Researcher: The target is a MarR family winged helix-turn-helix transcriptional regulator from Burkholderiales.

Target sequence: MNDQAGSGHIDLRDQPGHLIRRAHQIAIAVFHHHLGREVTPIQYAVLRILQDSPGIDQVTLARQAALDTSTTADIAARLDAKGWIERQVLARGQRSLRLTPQGAAILAELVPAIRSVQAELLGRLADDEQAELLRLLRKFAGEDAAADE

Starting binder: SSLSESEKAEIDALYEAILTLLAIFMINTWHAYKEVGGKGPEGERLERQYQELQRAYRAAQERQRAFRQ

Predicted complex (target, then binder):
Amino acid sequence: MNDQAGSGHIDLRDQPGHLIRRAHQIAIAVFHHHLGREVTPIQYAVLRILQDSPGIDQVTLARQAALDTSTTADIAARLDAKGWIERQVLARGQRSLRLTPQGAAILAELVPAIRSVQAELLGRLADDEQAELLRLLRKFAGEDAAADE
Amino acid sequence: SSLSESEKAEIDALYEAILTLLAIFMINTWHAYKEVGGKGPEGERLERQYQELQRAYRAAQERQRAFRQ
Repeated sequence: MNDQAGSGHIDLRDQPGHLIRRAHQIAIAVFHHHLGREVTPIQYAVLRILQDSPGIDQVTLARQAALDTSTTADIAARLDAKGWIERQVLARGQRSLRLTPQGAAILAELVPAIRSVQAELLGRLADDEQAELLRLLRKFAGEDAAADE
Repeated sequence: SSLSESEKAEIDALYEAILTLLAIFMINTWHAYKEVGGKGPEGERLERQYQELQRAYRAAQERQRAFRQ
């Protein structure tokens, strides 16, 4: 029983896309349940980096967060607008980034909540299932060259 | 190709899902790295895993941007 359907039989809109959307809906629901709707996962990651490395510039933050510079600037601007970080212009025009007291207080509330997210979201998968999920996500993201093993 | 508005939204949501899941894995890896103090064979393994996740996140972002225009 072979289906020889025409062009475009397999594309991004097919079965893997549906399962990934389901995983995203679950992940977002779990994340919102524990952390609320005011922070995204990558915004959380940026806040954690600034907790550990206060005063780094935007280029260093981009490198540590694995973001391009325009995305990093957008995230920093949004966190600044929330009052969670401040940007200070240094003598050479670079901007130093650090948590505000409000940002540090918000992060202190979020840290234990993120552990609950990880336990609820990933704790139902065996270790080999988590490794396989990570491998597949890397393939979807385009990390095929590094998977030549 | 002529994608409907609904199909475009689904593909964009797919990229958002990939980015969200990768960010959660990055957060988990970073927490584990800090718990071992960044030291020893486990710290080195977690650092490499974090770098791999960083690259995947960046690649997915670039793909989403290319899809959006």

Modeller: All structures and binding changes here are computed, not measured, and reflect how a structure prediction model rates each variant's interface.

Researcher: The first mutant has L3Q, E10S, E35R and R65E. Binder Leu3 sits in a loop with no steady contact, while Glu10, Glu35 and Arg65 form salt bridges with target Arg21, Arg115 and Asp68. What happens?

Modeller: Predicted affinity is lower, and the binder cannot be placed reliably. Serine removes a charge, and the reversals would set like charges face to face, which may explain it. The starting design remains the parent.

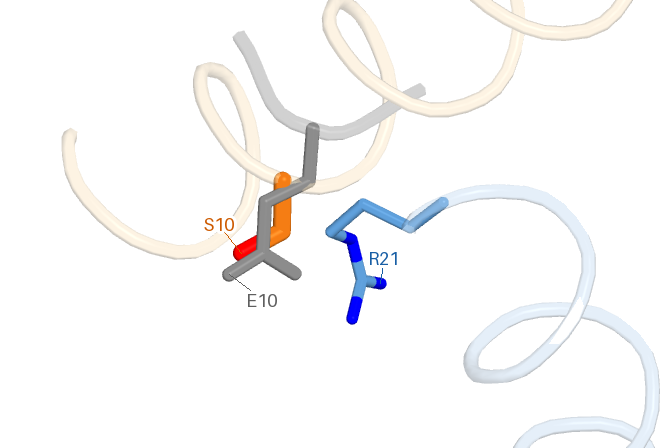
E10S beside target Arg21, with the old side chain gray, the new one orange and target residues blue. Throughout, dashed lines are the polar contacts of just the one model drawn; the discussion ignores those that don't recur across predictions.

Researcher: What about L14W, I24W and R63V? In the first helix, Leu14 rests against target Ile20 and Ile24 against target Leu121. Arg63, in the second, grazes target residues 140 to 142.

Modeller: This ranks lower, with no dependable binding position. Tryptophan is much bulkier than leucine or isoleucine, so crowding is plausible.

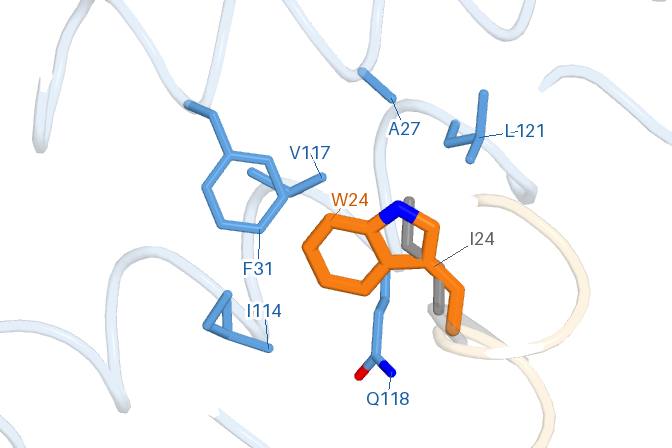
I24W with target Ala27, Phe31, Ile114 and Leu121.

Researcher: And L22V, I27L and Y50L? Leu22 brushes target Leu137 and Ala141, Ile27 lies against target Pro41, Tyr44 and Ile114, and Tyr50 hydrogen-bonds to the backbone of target Gln64.

Modeller: Computed binding goes down, and the placement is uncertain. Leucine cannot make the tyrosine's hydrogen bond, and the other swaps may alter the hydrophobic fit.

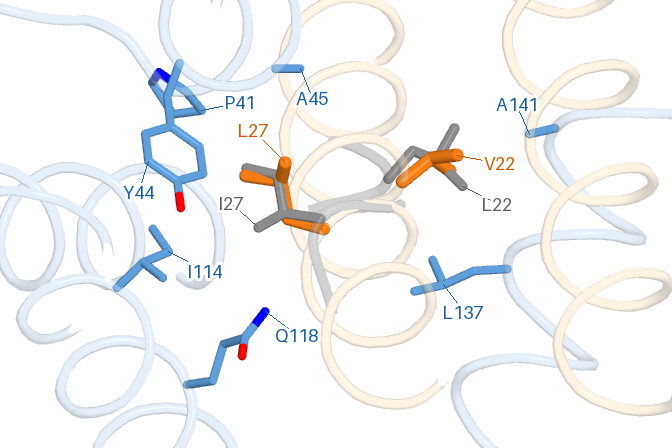
I27L and L22V with target Pro41, Tyr44, Ile114 and Leu137.

Researcher: Next come L3M, N28I and R65V. Leu3 has no steady partner, Asn28 touches target Gln118, and Arg65 has its salt bridge to target Asp68 and a hydrogen bond to target Thr71.

Modeller: Predicted binding is much stronger, and this becomes the parent. Ile28 still meets Gln118, while Met3 and Val65 make no lasting contact. The first helix changes partners: binder Leu21 trades target Leu137 for Ala23 and His24, binder Ile24 trades target Leu121 for Ala27, and Glu10 loses its salt bridge. Isoleucine probably suits the largely nonpolar surroundings of position 28 better than asparagine, though its effect is not isolated.

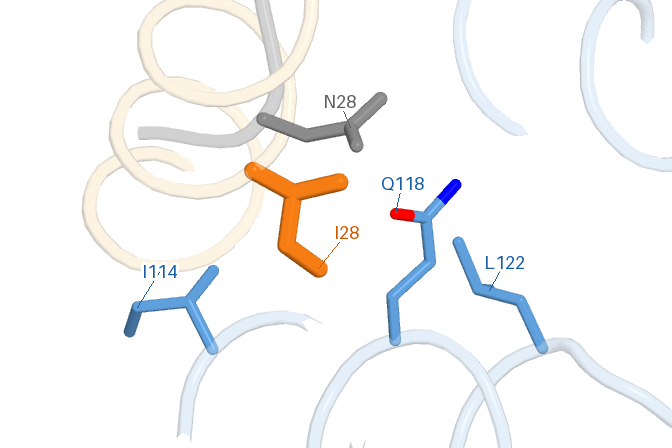
N28I with target Ile114, Gln118 and Leu122.

Researcher: On that parent, how do A17L, W30N, Q49Y and A56R fare? Ala17 sits against target His24, Trp30 hydrogen-bonds to target Asp52, Gln49 touches target Leu134, and Ala56 meets target Arg138.

Modeller: The mutant ranks far lower and has no trustworthy pose. Both alanines may occupy tight spaces, and Arg56 would bring positive charge toward Arg138. Asparagine also gives up tryptophan's broad surface.

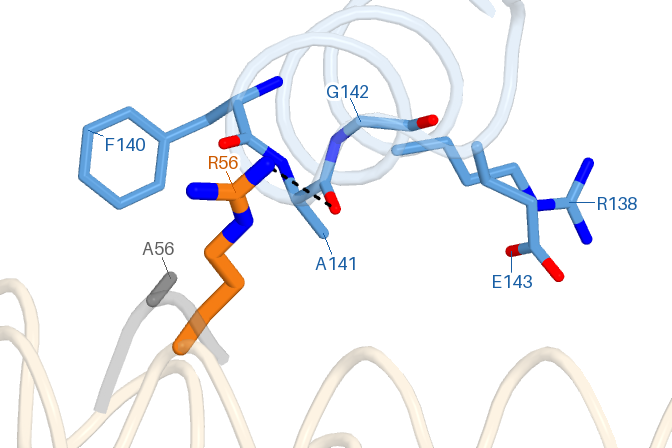
A56R with target Arg138, Ala141 and Glu143.

Researcher: Consider A13K, L14N, H31Y and A59I. Ala13 has no steady contact, Leu14 touches target Gly17, His31 lies against target Val111 and Ile114, and Ala59 just reaches target Ala141.

Modeller: Predicted affinity is higher, so all four are carried forward. Tyr31 keeps the histidine's contacts and hydrogen-bonds to target Arg115. Asn14 hydrogen-bonds to target Arg21, and Ile59 reaches target Gly142 and Glu143. Binder Glu10 regains its salt bridge, and Leu21 its contact with target Leu137. These additions may outweigh placing Lys13 near the like-charged Arg21.

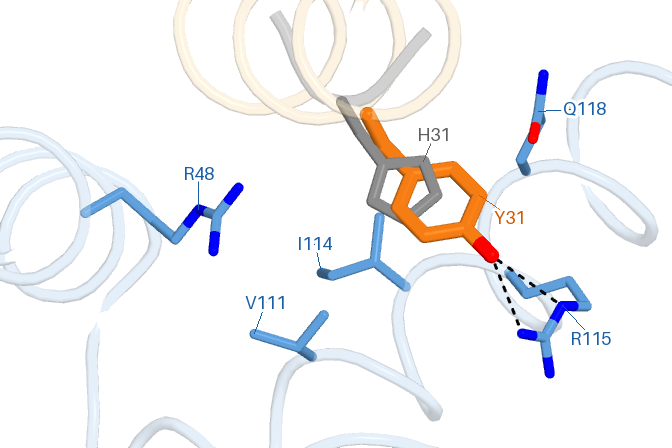
H31Y with target Val111, Ile114 and Arg115.

Researcher: What of N14A, L21Y and Y57M? Asn14 has that hydrogen bond, Leu21 sits among target Ala23, His24 and Leu137, and Tyr57 covers target Ala66 and Leu67.

Modeller: Computed binding drops sharply. Ala14 touches target Ile20 but loses the hydrogen bond, and Met57 keeps the same partners. Tyr21 bonds to the backbone of target Ala23 and reaches target Ala27 and Leu121. The contacts alone don't explain so large a fall, though the ring may strain a site that fits leucine.

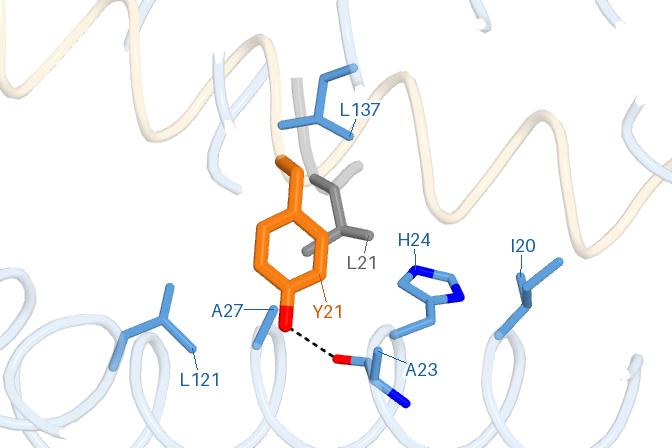
L21Y with target Ala23, His24, Ala27, Leu121 and Leu137.

Researcher: Then E10D, A56V and Q61K? Glu10 pairs with target Arg21 and Ala56 meets target Arg138. Gln61 touches target Leu67 and hydrogen-bonds to the backbone of target Asp68.

Modeller: Predicted binding is weaker. Asp10 and Val56 keep their partners, but Lys61 only skims target Ala66 and Asp68, and contacts with target Leu137, Ala141 and Gly142 are lost elsewhere. The amide's hydrogen bond may be worth more than a positive charge near Asp68.

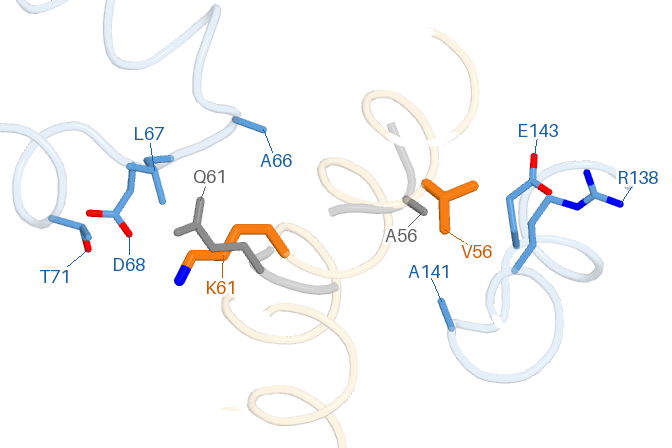
Q61K and A56V with target Leu67, Asp68 and Arg138.

Researcher: How about R55L, Y57L and Q61N? Arg55 forms a salt bridge with target Glu143, Tyr57 covers target Ala66 and Leu67, and Gln61 holds Leu67 and the Asp68 backbone in the same target loop.

Modeller: This ranks far higher and becomes the parent. Leu55 has no steady contact, and Leu57 keeps the tyrosine's partners. Asn61 retains the glutamine's contacts and also hydrogen-bonds to the Asp68 side chain. Binder Ala23 now meets target Pro41 and Ile42, and Ile27 meets target Ala45. Shorter side chains at 57 and 61 may let the binder settle closer, but neither is tested alone.

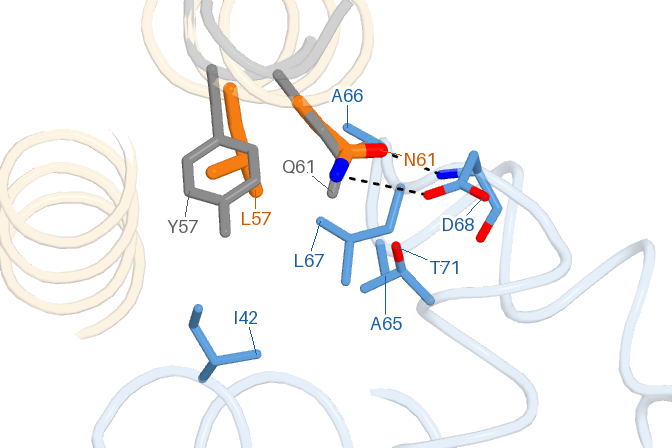
Q61N and Y57L with target Ile42, Ala66, Leu67 and Asp68.

Researcher: Now take I28N, W30L and L57Y. Ile28 contacts target Ile114 and Gln118, Trp30 lies against target Arg48 and hydrogen-bonds to target Asp52, and Leu57 covers target Ala66 and Leu67.

Modeller: Predicted affinity is much lower, with no convincing placement. Positions 28 and 57 revert to their starting residues, and leucine lacks tryptophan's hydrogen-bond donor. Any of these could contribute.

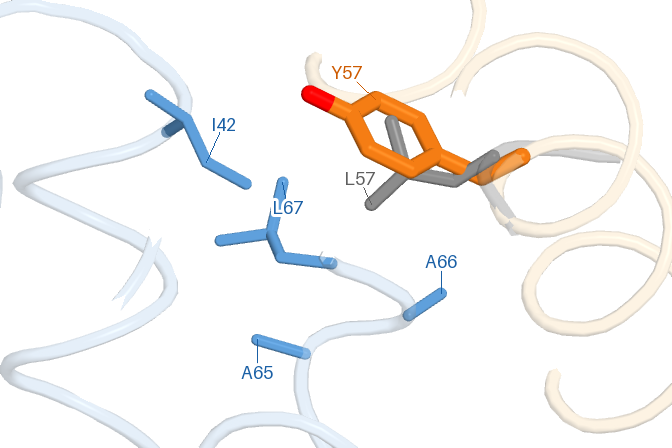
L57Y with target Ile42, Ala66 and Leu67.

Researcher: What do L19I, I24L, F25M and L55F do? Leu19 grazes target Ile42, and Ile24 meets target Ala27, Phe31 and Pro41. Phe25 nestles among target Leu121, Leu133, Leu134 and Leu137, while Leu55 has no steady partner.

Modeller: Computed binding goes down a long way. Contacts at 19, 24 and 55 are unchanged, but Met25 leaves the leucine cluster and touches only target Leu122. Binder Ala23 also loses target Pro41 and Ile42. A flexible methionine probably fills the cluster less well than a flat ring.

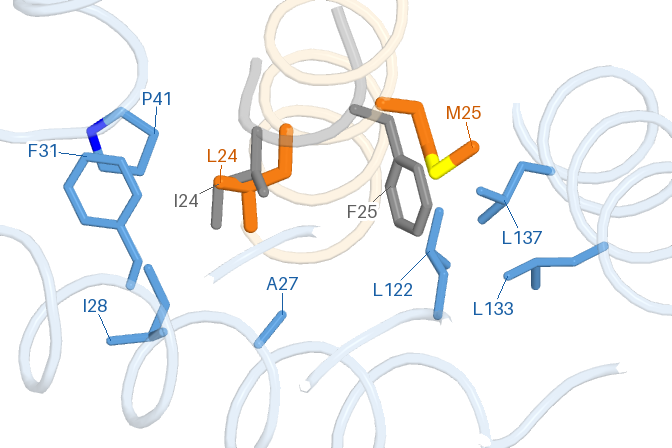
I24L and F25M with target Phe31, Pro41, Leu122 and Leu137.

Researcher: And F25L, W30L and Y31D? Phe25 occupies that cluster, Trp30 engages target Arg48 and Asp52, and Tyr31 lies against target Arg48, Leu110, Val111 and Ile114.

Modeller: It ranks much lower. Leu25 has no stable contact, and Leu30 hardly reaches Arg48. Asp31 gains a salt bridge with Arg48 and a hydrogen bond to target Tyr44, but keeps only Ile114 of its nonpolar partners. The polar gains apparently cannot replace the aromatic packing.

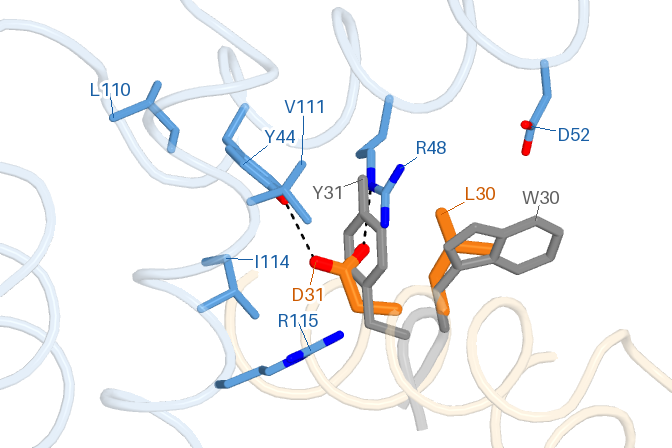
Y31D and W30L with target Tyr44, Arg48, Asp52 and Ile114.

Researcher: Suppose we have A23D, F25Y and R63H. Binder Ala23 sits against target Pro41 and Ile42, Phe25 among the leucines, and Arg63 against target Gly142.

Modeller: Predicted binding is far weaker, and the pose is unreliable. Asp23 would put a charge against nonpolar residues, and Tyr25 a hydroxyl among leucines. Both would likely shed water without finding a partner.

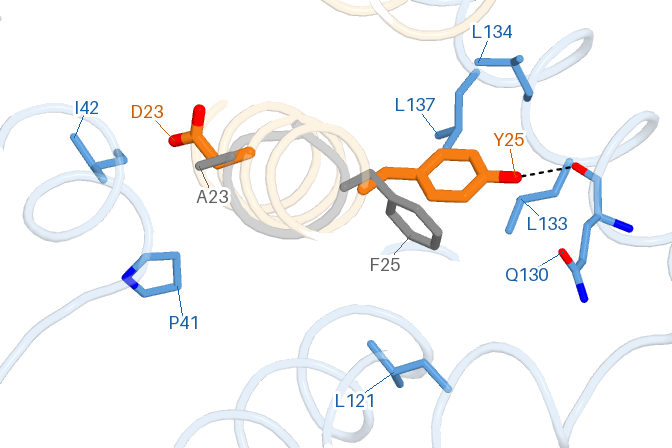
F25Y and A23D with target Pro41, Ile42, Leu133 and Leu137.

Researcher: What about E7D, E10V, F25H and L55K? Glu7 and Leu55 lack steady contacts, Glu10 pairs with target Arg21, and Phe25 fills the leucine cluster.

Modeller: Predicted affinity is lower. Asp7 stays free, Val10 loses the salt bridge, and Lys55 only brushes target Glu143. His25 makes glancing contact with target Leu122, Leu134 and Leu137, suggesting that a smaller, polar ring is a poor substitute.

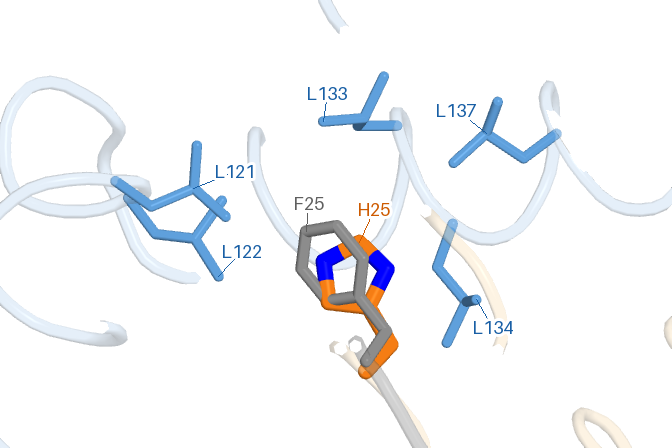
F25H with target Leu122, Leu134 and Leu137.

Researcher: How do I59A, N61R and V65R compare? Ile59 touches target Gly142, Asn61 meets target Leu67 and hydrogen-bonds to target Asp68, and Val65 rests against Asp68.

Modeller: Computed binding falls steeply. Ala59 loses its contact, and Arg61 keeps Leu67 but not the hydrogen bonds. Arg65 restores the original salt bridge to Asp68, yet binder Ile27 loses target Ala45 and Leu110. This loop seems to prefer a short amide to long, charged side chains.

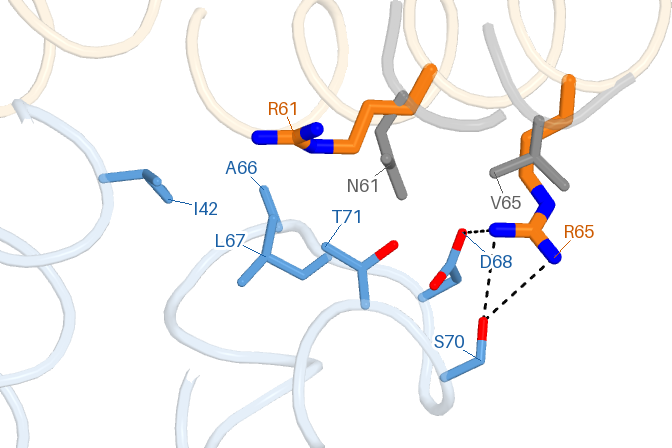
N61R and V65R with target Leu67, Asp68 and Thr71.

Researcher: Next are L21F, L53Q, L55Q and A56S. Leu21 contacts target Ala23, His24 and Leu137. Leu53 and Ala56 lightly touch target Leu134 and Ala141, respectively, and Leu55 has no steady partner.

Modeller: The mutant ranks far lower, without a credible pose. Phenylalanine may crowd position 21, as tyrosine perhaps does, while the polar replacements may weaken the second helix's packing.

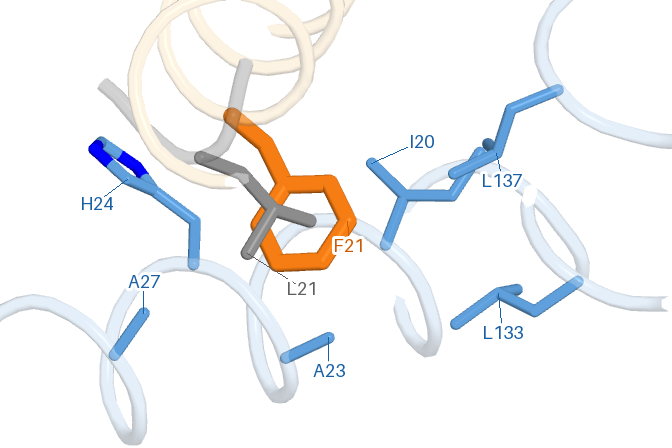
L21F with target Ala23, His24 and Leu137.

Researcher: And L19V, I28N and A60G? Leu19 skims target Ile42, Ile28 contacts target Ile114 and Gln118, and Ala60 skims target Ala141.

Modeller: Predicted binding is much weaker, and no position is well supported. Asn28 again accompanies a large loss, consistent with a preference for a nonpolar residue there. Glycine could also loosen the second helix.

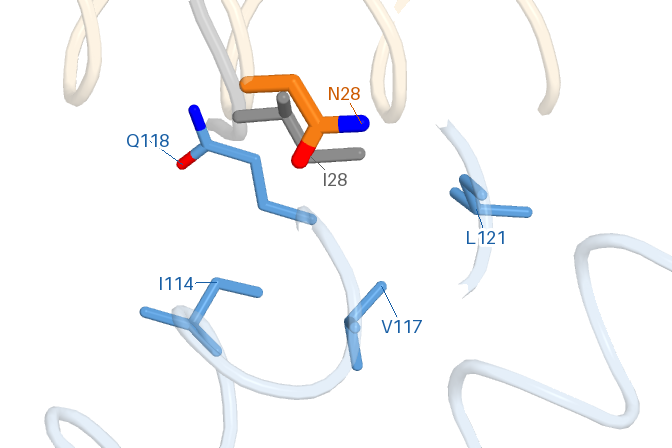
I28N with target Ile114, Val117, Gln118 and Leu121.

Researcher: What happens with L21W, E52Y and R63Q? Leu21 sits among target Ala23, His24 and Leu137, Glu52 lies against target Arg138, and Arg63 touches target Gly142.

Modeller: Predicted affinity is far lower, and the arrangement is uncertain. Every aromatic tried at 21 comes with a large drop, suggesting limited room, though always alongside other mutations. Tyr52 also removes a negative charge beside Arg138.

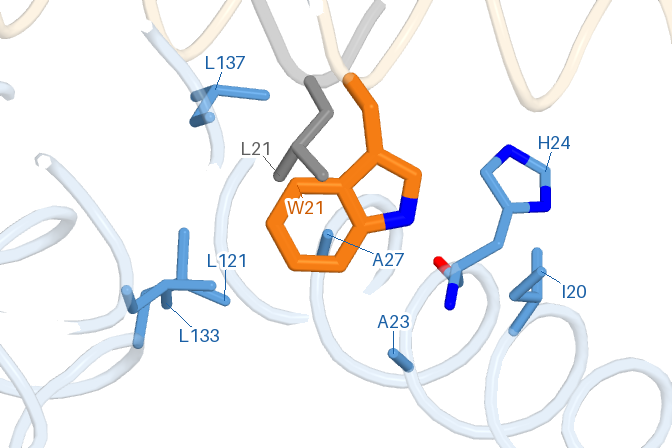
L21W with target Ala23, His24, Leu121 and Leu137.

Researcher: How about W30Y, Y31G, R58P and N61D? Trp30 engages target Arg48 and Asp52, Tyr31 covers the target patch around Val111, Arg58 touches target Ala66, and Asn61 hydrogen-bonds to target Asp68.

Modeller: Computed binding goes down greatly, with no reliable pose. Glycine removes the ring at 31, proline probably disrupts the second helix, and Asp61 would face another aspartate.

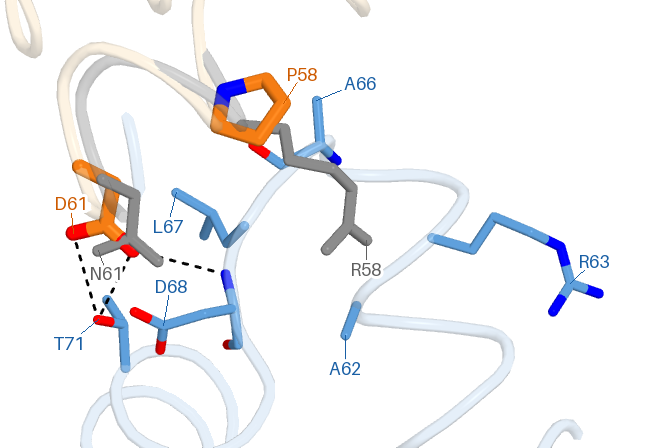
N61D and R58P with target Ala66, Leu67 and Asp68.

Researcher: Which design ranks highest overall?

Modeller: The current parent, which carries L3M, A13K, L14N, N28I, H31Y, R55L, Y57L, A59I, Q61N and R65V. It ranks far above the start, and its interface is predicted with confidence.

Final binder: SSMSESEKAEIDKNYEAILTLLAIFMIITWYAYKEVGGKGPEGERLERQYQELQLALRIANERQVAFRQ

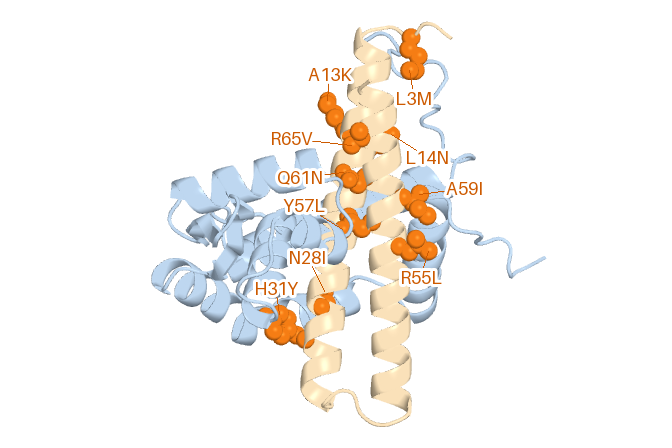
The final complex, with the target pale blue, the binder pale orange and side chains that differ from the start as orange spheres.

Researcher: What does this target want from a binder?

Modeller: The predictions favor a closely fitted, hydrophobic first helix, although grouped mutations make each preference an inference. That means phenylalanine at 25 in the target's leucine cluster, leucine at 21, a small alanine at 23, and isoleucines at 24, 27 and 28. Large aromatics follow: Trp30 against target Arg48 and Asp52, and Tyr31 over target Leu110, Val111 and Ile114. At the edges, binder Glu10 and Glu35 pair with target Arg21 and Arg115.

On the second helix, they favor compact side chains facing the target loop from Ala66 to Asp68: Leu57 and Val65 for packing, and Asn61 for hydrogen bonds. They disfavor aromatics at 21, polar residues at 23, 25 or 28, charges at 61, and glycine or proline within the helices. An added salt bridge does not appear to repay lost packing.